Side-chain replacements in a nanobody against 8-oxo-dGTP diphosphatase

The target, 8-oxo-dGTP diphosphatase from a Candidatus Bathyarchaeota archaeon: MPSTVPIPMITVAGGIIQKDDKILIAQRHRDDTHGLKWEFPGGTLKPDECGEDGVVREIMEELGIVVDVVCYYGSYTEPPLRILYYLLRYVSGEIRLTEHEQANWITKDELLDYDLLSGDLIIAQNLLSHPKNPLSR

The starting nanobody, numbered sequentially along the chain: EVQLVESGGGLVQPGGSLRLSCAASGGINVIRFVGWFRQAPGKEREFVAAIESKEGVLAYADSVKGRFTISADNSKNTAYLQMNSLKPEDTAVYYCAKLIYNVLVDWGQGTLVTVSS

In silico complex, binder last:
């Protein structure tokens, strides 16, 4: 695919982390912007870092767990932000929170019971509406 | 609660310089990911510059690249926009905003910059 010259963007990556039939969501720290809202964990990519490497790195930094990338799921763009979402598989480790208030393993049917950030809500709704959602096996 | 207060706006002649400040209070790491936006009369708000200081990432709109510099001072919980070589088309109300990696969210009240002879 030929590339286009993009508008300058700050790229972030979020992880939809799977463990069996559950996914991980994390609650923002109470003192953070929009504290106590829930999100798919992730963070800003380093310069020249690809989304796959960045999301794995951020999950280790924030949650202390090892994950593998299953596939690219989708993106959401609102300049200057571009957010890439990846389906990830939990591999190992115990959750160690460094920036979040808490984290929960939940079924996808529970997603809309949580007060999600608006961008993550869009992704959650998309996960629930797909007839062949990879999380449903 | 998080508060963002812009200051440093004013009247300046073409070719002049101004430095805007965005002072944050009421939270931790508020200026870790901050952007500047502007809105001229009758126009939509447009992106100017952003800094994500944890990973050292900067972004600038093409119209200001080379003339404007965004920076952050974590010890003062303050972000800055140094504006050089100002042009009349830079006239706008300038807003700072806290960025969350999946949502643009908290806005300051704005500071007016007028560039005219």
């Amino acid at each position: 695919m030929p590339s286009t010259v993009p508008i300058p963007m700050i790229t972030v990556a979020g992880g939809i982390i799977q463990k069996d039939d559950k996914i991980l969501i994390a609650q923002r720290h109470r003192d953070d912007t929009h504290g106590l809202k829930w999100e798919f964990p992730g963070g800003t990519l380093k310069p020249d870092e690809c989304g796959e490497d960045g999301v794995v790195r951020e999950i280790m930094e924030e949650l202390g767990i090892v994950v593998d990338v299953v596939c690219y799921y989708g993106s959401y763009t609102e300049p200057p932000l571009r957010i890439l979402y990846y389906l990830l598989r939990y591999v190992s480790g115990e959750i160690r929170l460094t920036e979040h208030e808490q984290a929960n393993w939940i079924t996808k049917d529970e997603l809309l019971d949580y007060d999600l950030l608006s961008g993550d809500l869009i992704i959650a709704q998309n996960l629930l509406s797909h007839p062949k959602n990879p999380l449903s096996r | 609660e998080v508060q963002l207060v812009e200051s440093g706006g004013g009247l300046v002649q073409p070719g002049g310089s101004l430095r805007l400040s965005c002072a944050a209070s009421g939270g931790i790491n508020v200026i870790r990911f901050v952007g500047w936006f502007r809105q001229a009369p009758g126009k939509e708000r447009e992106f100017v510059a952003a800094i994500e200081s944890k990973e050292g990432v900067l972004a600038y709109a093409d119209s200001v690249k080379g003339r404007f510099t965004i920076s952050a001072d974590n010890s003062k919980n303050t972000a800055y926009l140094q504006m050089n070589s100002l042009k009349p088309e830079d006239t706008a109300v300038y807003y700072c905003a806290k960025l969350i990696y999946n949502v643009l969210v908290d806005w300051g009240q704005g500071t007016l910059v007028t560039v005219s002879s």

All structures and outcomes here are computed, and none has been checked by experiment.

1. The first round changes the binder's G to R at position 27 and Y to N at position 101. G27 grazes target D31, while Y101 packs against target V12, E39 and G42 and hydrogen-bonds to the backbone of F40 and G42. The pair is predicted to be harmless but no improvement, so the starting design remains the template, the best design so far. R27 finds no steady partner. N101 keeps the V12 contact and the G42 bond, which may be why the ring can be spared here.

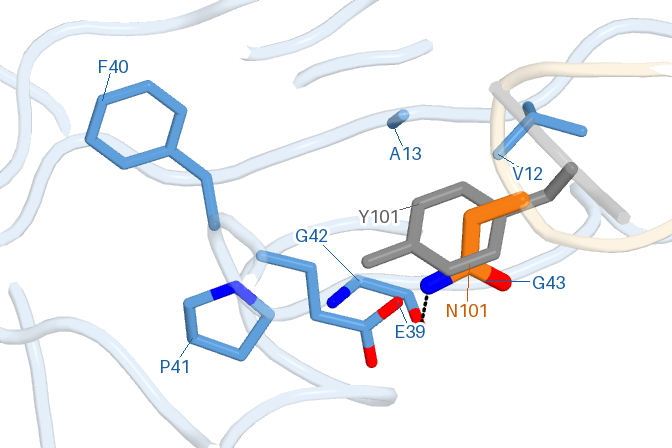
Y to N at position 101 near target V12, E39, F40 and G42, with the old side chain gray, the new one orange and the target blue. These views use one predicted model apiece and draw its polar contacts as dashes; the text goes by what most predictions agree on, which may be fewer bonds.

2. Next is L to F at position 104, in CDR3, where the leucine has no steady target contact. This is predicted to diminish binding, and the template stays. No confident pose emerges, so contacts cannot explain the loss.

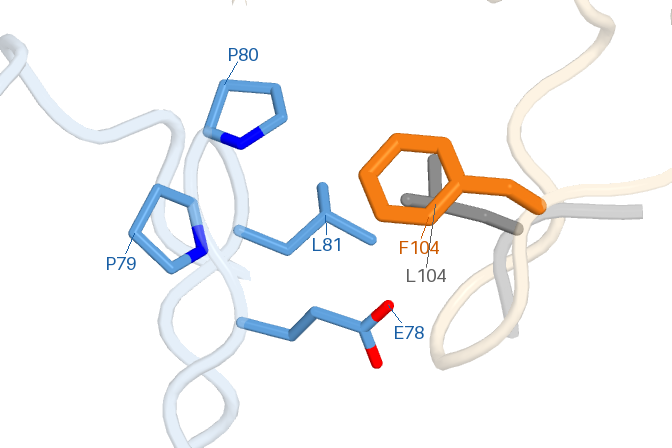
L to F at position 104, with target E78, P79, P80 and L81.

3. N to G at position 102 removes a CDR3 side chain that rests on target L117 and D120 and hydrogen-bonds to D120. Predicted binding is essentially unchanged, and the replacement is not kept. G102 only brushes target I83, S118 and G119. Binder K98 gains a salt bridge to target D32, while binder K54 loses one to target E99. The D120 bond appears dispensable.

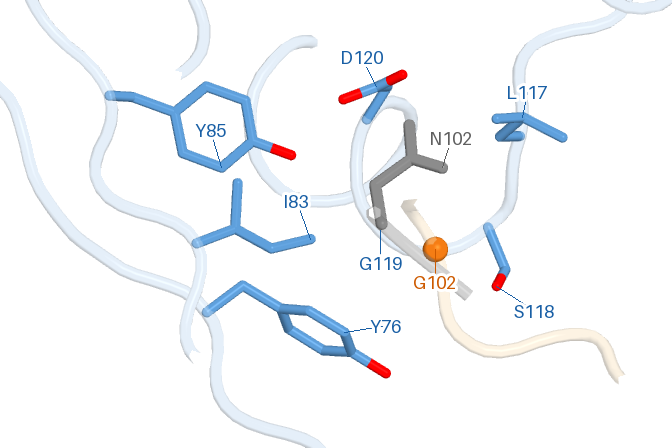
N to G at position 102, near target I83, S118, G119 and D120.

4. This round tries L to D at position 104, again replacing the leucine that lacks a steady partner. It is predicted to boost binding and becomes the template. D104 itself barely reaches target S118, but its surroundings shift. Binder I28, Y101 and N102 pick up target H29, I83 and Y76 respectively, while Y101 leaves target G42 and N102 leaves target L117. A short, charged side chain may let CDR3 settle more favorably.

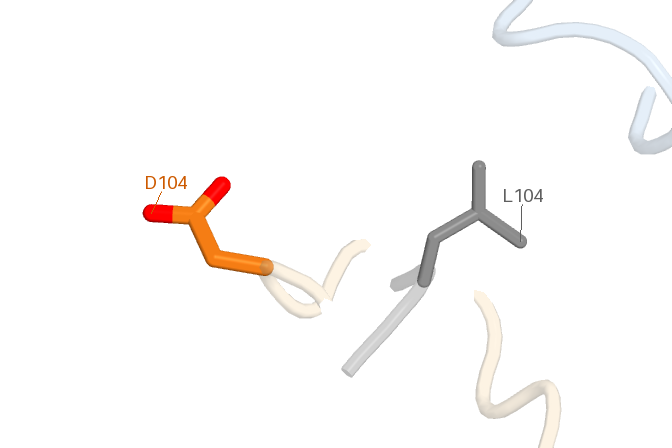
L to D at position 104, with the old binder laid onto the new pose and no target residue close enough to draw.

5. I to T at position 100 alters a CDR3 residue lying against target R28, T33 and H34. The replacement is predicted to be helpful and is carried forward. T100 touches the same residues. Binder K98 now hydrogen-bonds to target T33, and binder N102 and V103 pack on target L117 and Y76, though some other CDR3 contacts fade. Threonine keeps isoleucine's branched shape but is smaller and carries a hydroxyl, which plausibly suits this polar patch.

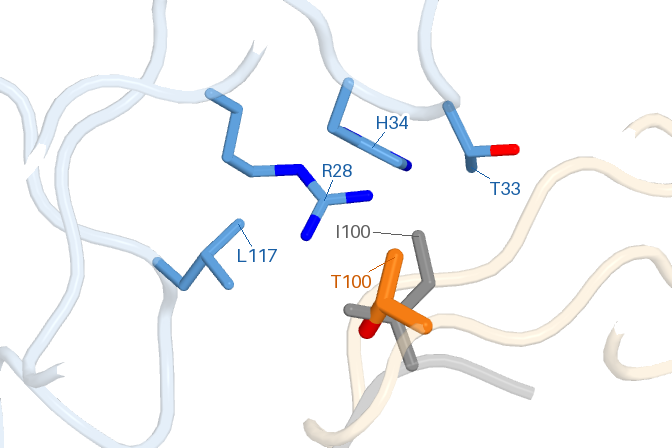
I to T at position 100, beside target R28, T33, H34 and L117.

6. Two replacements come together: V to S at position 57 and D to Y at position 104. V57, in CDR2, packs on target I10 and P47. In the current template, D104 lies against target H34 and L117 and hydrogen-bonds to S118, including its backbone. The pair is predicted to be very harmful and is dropped. There is no confident pose to inspect. Losing the valine's nonpolar contact, the aspartate's bonds or both could be responsible.

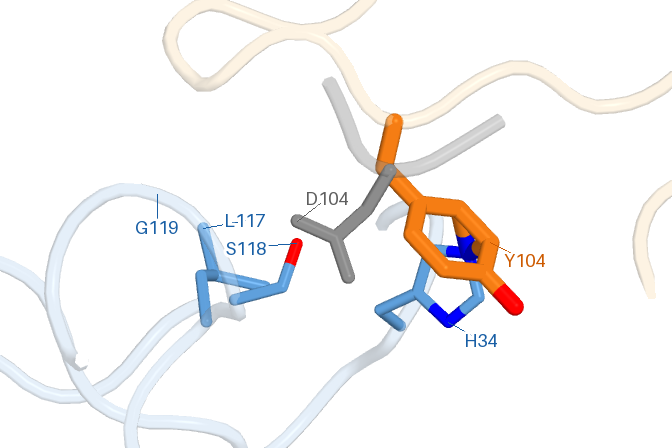
D to Y at position 104, with target H34, L117, S118 and G119.

7. D to T at position 104 is tried alone, swapping out the carboxylate that bonds to target S118. Predicted binding diminishes sharply, so D104 stays. T104 makes no steady target contact. Binder K98 and T100 also let go of target T33, and binder I28 leaves target H29. Being small and polar is apparently not enough at this position.

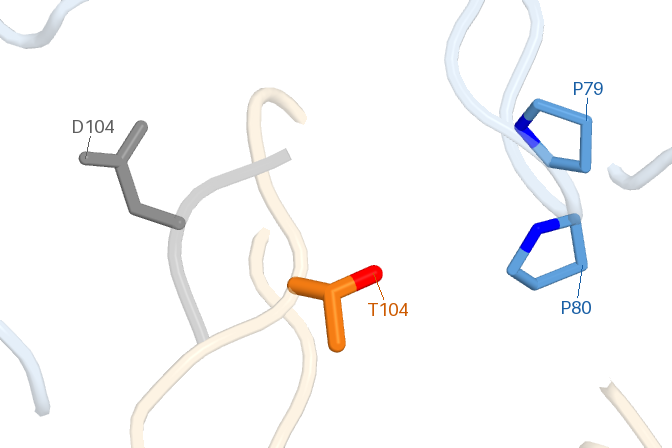
D to T at position 104, with the old binder laid onto the new pose and target P79 and P80 drawn.

8. D to L at position 104 puts the original residue back where aspartate meets target H34, L117 and S118. The reversal is predicted to be very harmful and is discarded. L104 still packs on H34 and L117 but cannot hydrogen-bond to S118. Binder T100 and V105 lose hold of target H34, and binder N102 loses its bond to target G119. Since leucine fills similar space, the aspartate's value probably lies in polar bonds that steady the loop.

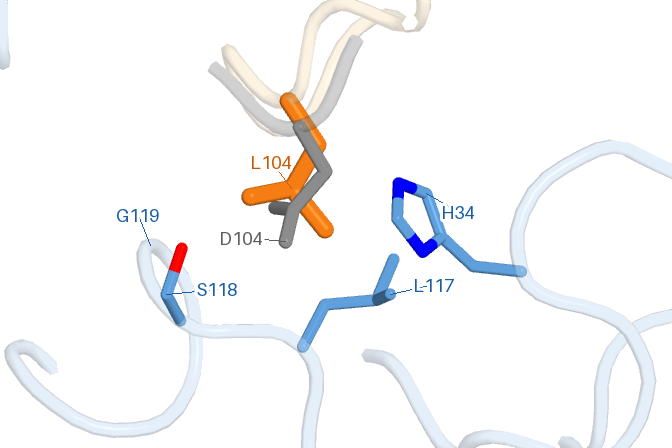
D to L at position 104, among target H34, L117, S118 and G119.

9. This round combines F to L at position 33 with N to G at position 102. F33, in CDR1, packs on target I10 and L81. N102 now touches target L117 and hydrogen-bonds to G119 and D120. Together they are predicted to boost binding, and both enter the template. L33 keeps only L81, and G102 skims target Y76, L81, I83 and G119. Binder L99 gains target P80, while binder T100 takes over from K98 in hydrogen-bonding to target T33. Less bulk may allow a closer fit. The glycine alone made no difference in round 3, but on another template, so neither replacement can be given the credit.

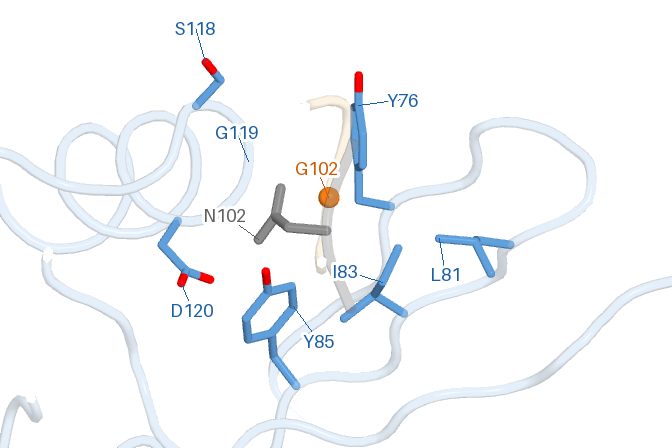
N to G at position 102, near target Y76, L81, I83, G119 and D120.

10. Next come E to D at position 52 and L to H at position 99. E52, in CDR2, packs on target I10 and T44, and L99, in CDR3, on target P80 and L81. The combination is predicted to be harmful, leaving the template as it is. The shorter D52 hydrogen-bonds to T44 but no longer reaches I10, while H99 keeps both of leucine's partners. Binder K54 trades target E61 for E99, and binder E55 stops packing on target K46. Poorer nonpolar packing at either replaced position could be the cause.

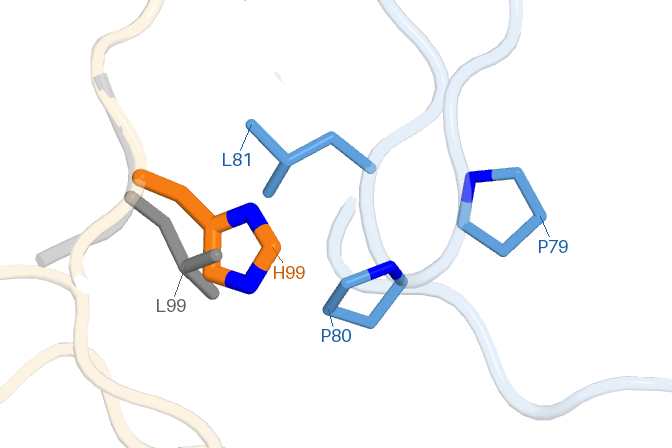
L to H at position 99, with target P79, P80 and L81.

11. R to I at position 32 is paired with Y to F at position 101. R32 forms a salt bridge with target E99, and Y101 now packs on target V12 and L117. Binding is predicted to diminish, and neither is kept. I32 has no steady contact, although binder K54 picks up E99. F101 retains V12 and exchanges L117 for target G43. The lost arginine charge is a reasonable suspect, but the missing tyrosine hydroxyl may also matter.

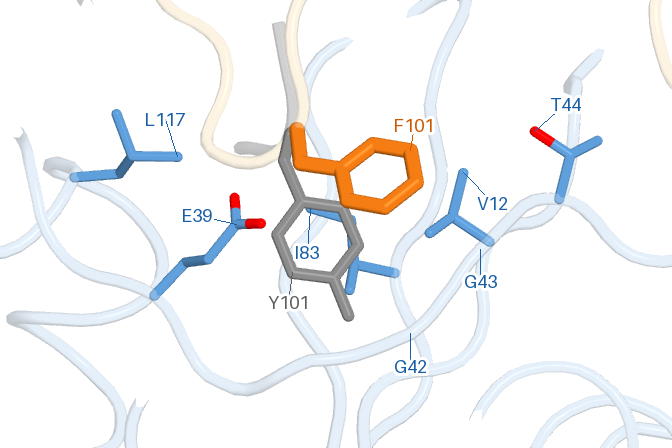
Y to F at position 101, near target V12, G43 and L117.

12. L to H at position 99 is now tested by itself, at the contact with target P80 and L81. The prediction is that it is harmful, so leucine remains. H99 touches P80 but loses L81. A polar ring probably matches this nonpolar surface less well than leucine, which could also account for some of the loss in round 10.

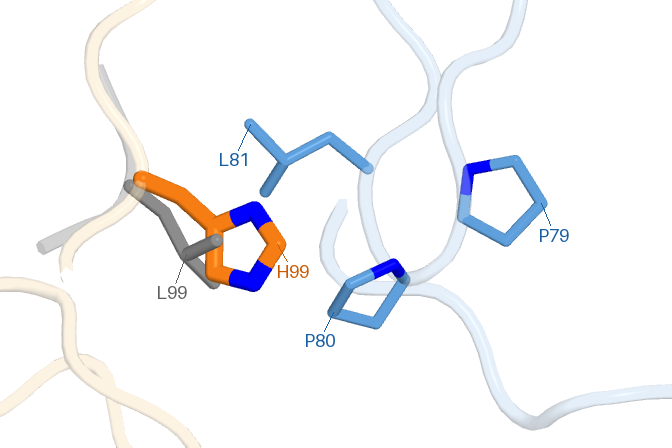
L to H at position 99, beside target P79, P80 and L81.

13. This round makes L to F at position 33 and K to R at position 54. L33 rests on target L81, and K54, in CDR2, forms salt bridges with target E58 and E61. The pair is predicted to diminish binding and is set aside. F33 regains target I10, while R54 keeps E58 but switches from E61 to target E99. Arginine may fit the acidic cluster differently, or the ring may crowd the interface, and this round cannot separate the two.

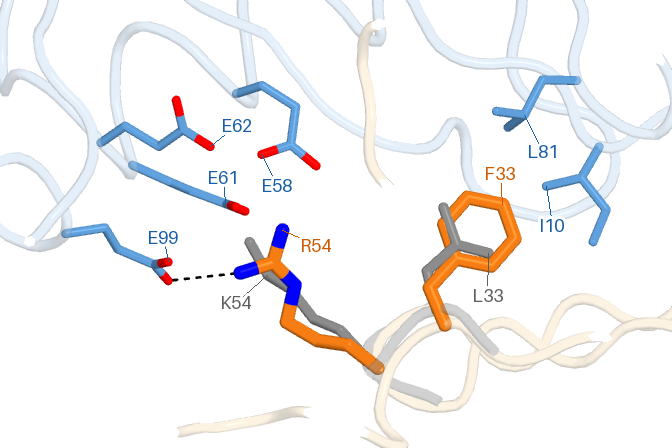
K to R at position 54 and L to F at position 33, with target I10, E58, E61, L81 and E99.

14. G to R at position 26 replaces a CDR1 glycine in faint contact with target D31. It is predicted to be harmful, and the template is unchanged. Despite the nearby acid, R26 finds no steady partner. Binder G102 gains a backbone bond to target E78, but binder E55, Y101 and D106 lose contacts with target K46, V12 and H34 respectively. The effect looks indirect, perhaps through a change in loop shape.

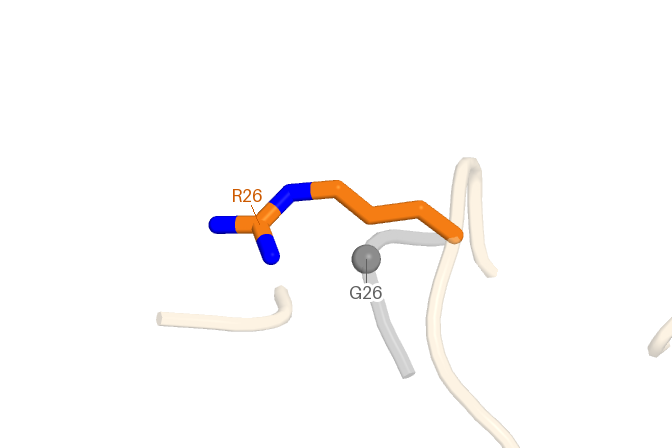
G to R at position 26, with no target residue close enough to draw.

15. G to P at position 27 changes the neighboring glycine, which also just grazes target D31. Predicted binding diminishes greatly, and the glycine is retained. P27 still brushes D31, but binder I28 loses its backbone hydrogen bond to D31 and its packing on target H29, and binder V2 leaves target T33. Arginine was tolerated here as part of round 1, so the likely problem is proline's rigid backbone.

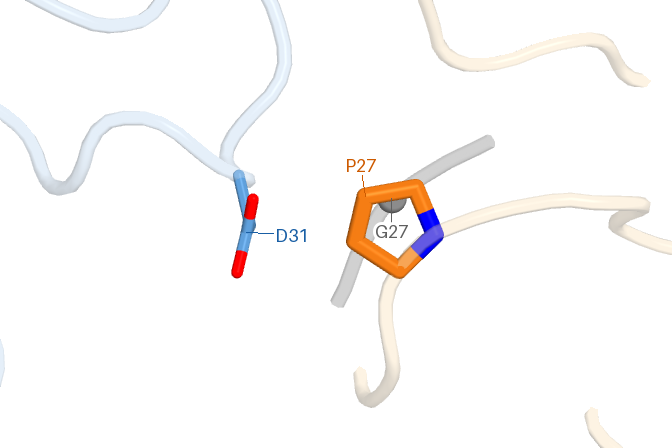
G to P at position 27, next to target D31.

The best design overall is the template from round 9, with L33, T100, G102 and D104. It has a confidently modelled interface and is predicted to bind far better than the starting nanobody.

Its sequence: EVQLVESGGGLVQPGGSLRLSCAASGGINVIRLVGWFRQAPGKEREFVAAIESKEGVLAYADSVKGRFTISADNSKNTAYLQMNSLKPEDTAVYYCAKLTYGVDVDWGQGTLVTVSS

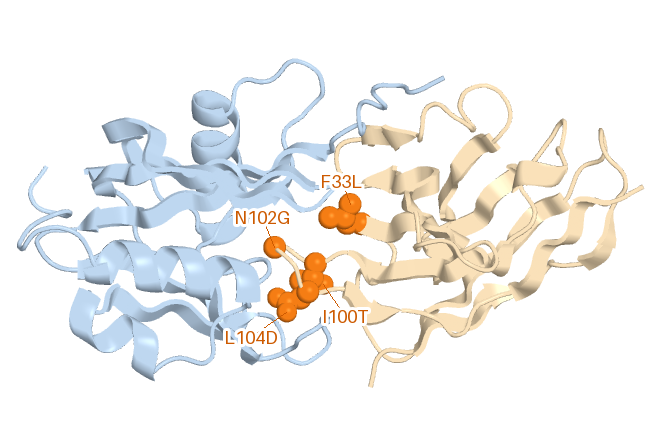
The final complex, with the target pale blue, the binder pale orange and side chains that differ from the start as orange spheres.

For this target, the predictions most clearly favor aspartate at binder position 104, bonding to target S118. They also favor threonine over isoleucine at 100, beside target T33 and H34, and leucine over histidine at 99, against target P80 and L81. Leucine at 33 and glycine at 102 are favored as a pair.

The rest of the modelled interface, less directly tested, pairs positive binder residues with target acids: R32 with E99, and K54 with E58 and E61. Binder E55 meets target K46 and R57, though it also sits near those acids. Nonpolar contact comes from binder F47, V57 and A59 around target P8, I10, P47 and P80, and from binder Y101 on target V12 and L117.

The predictions argue against leucine, threonine or aromatic rings at 104, arginine at 26 and proline at 27. They favor a CDR1 backbone that can still bond to target D31, even where a residue's own contacts look negligible.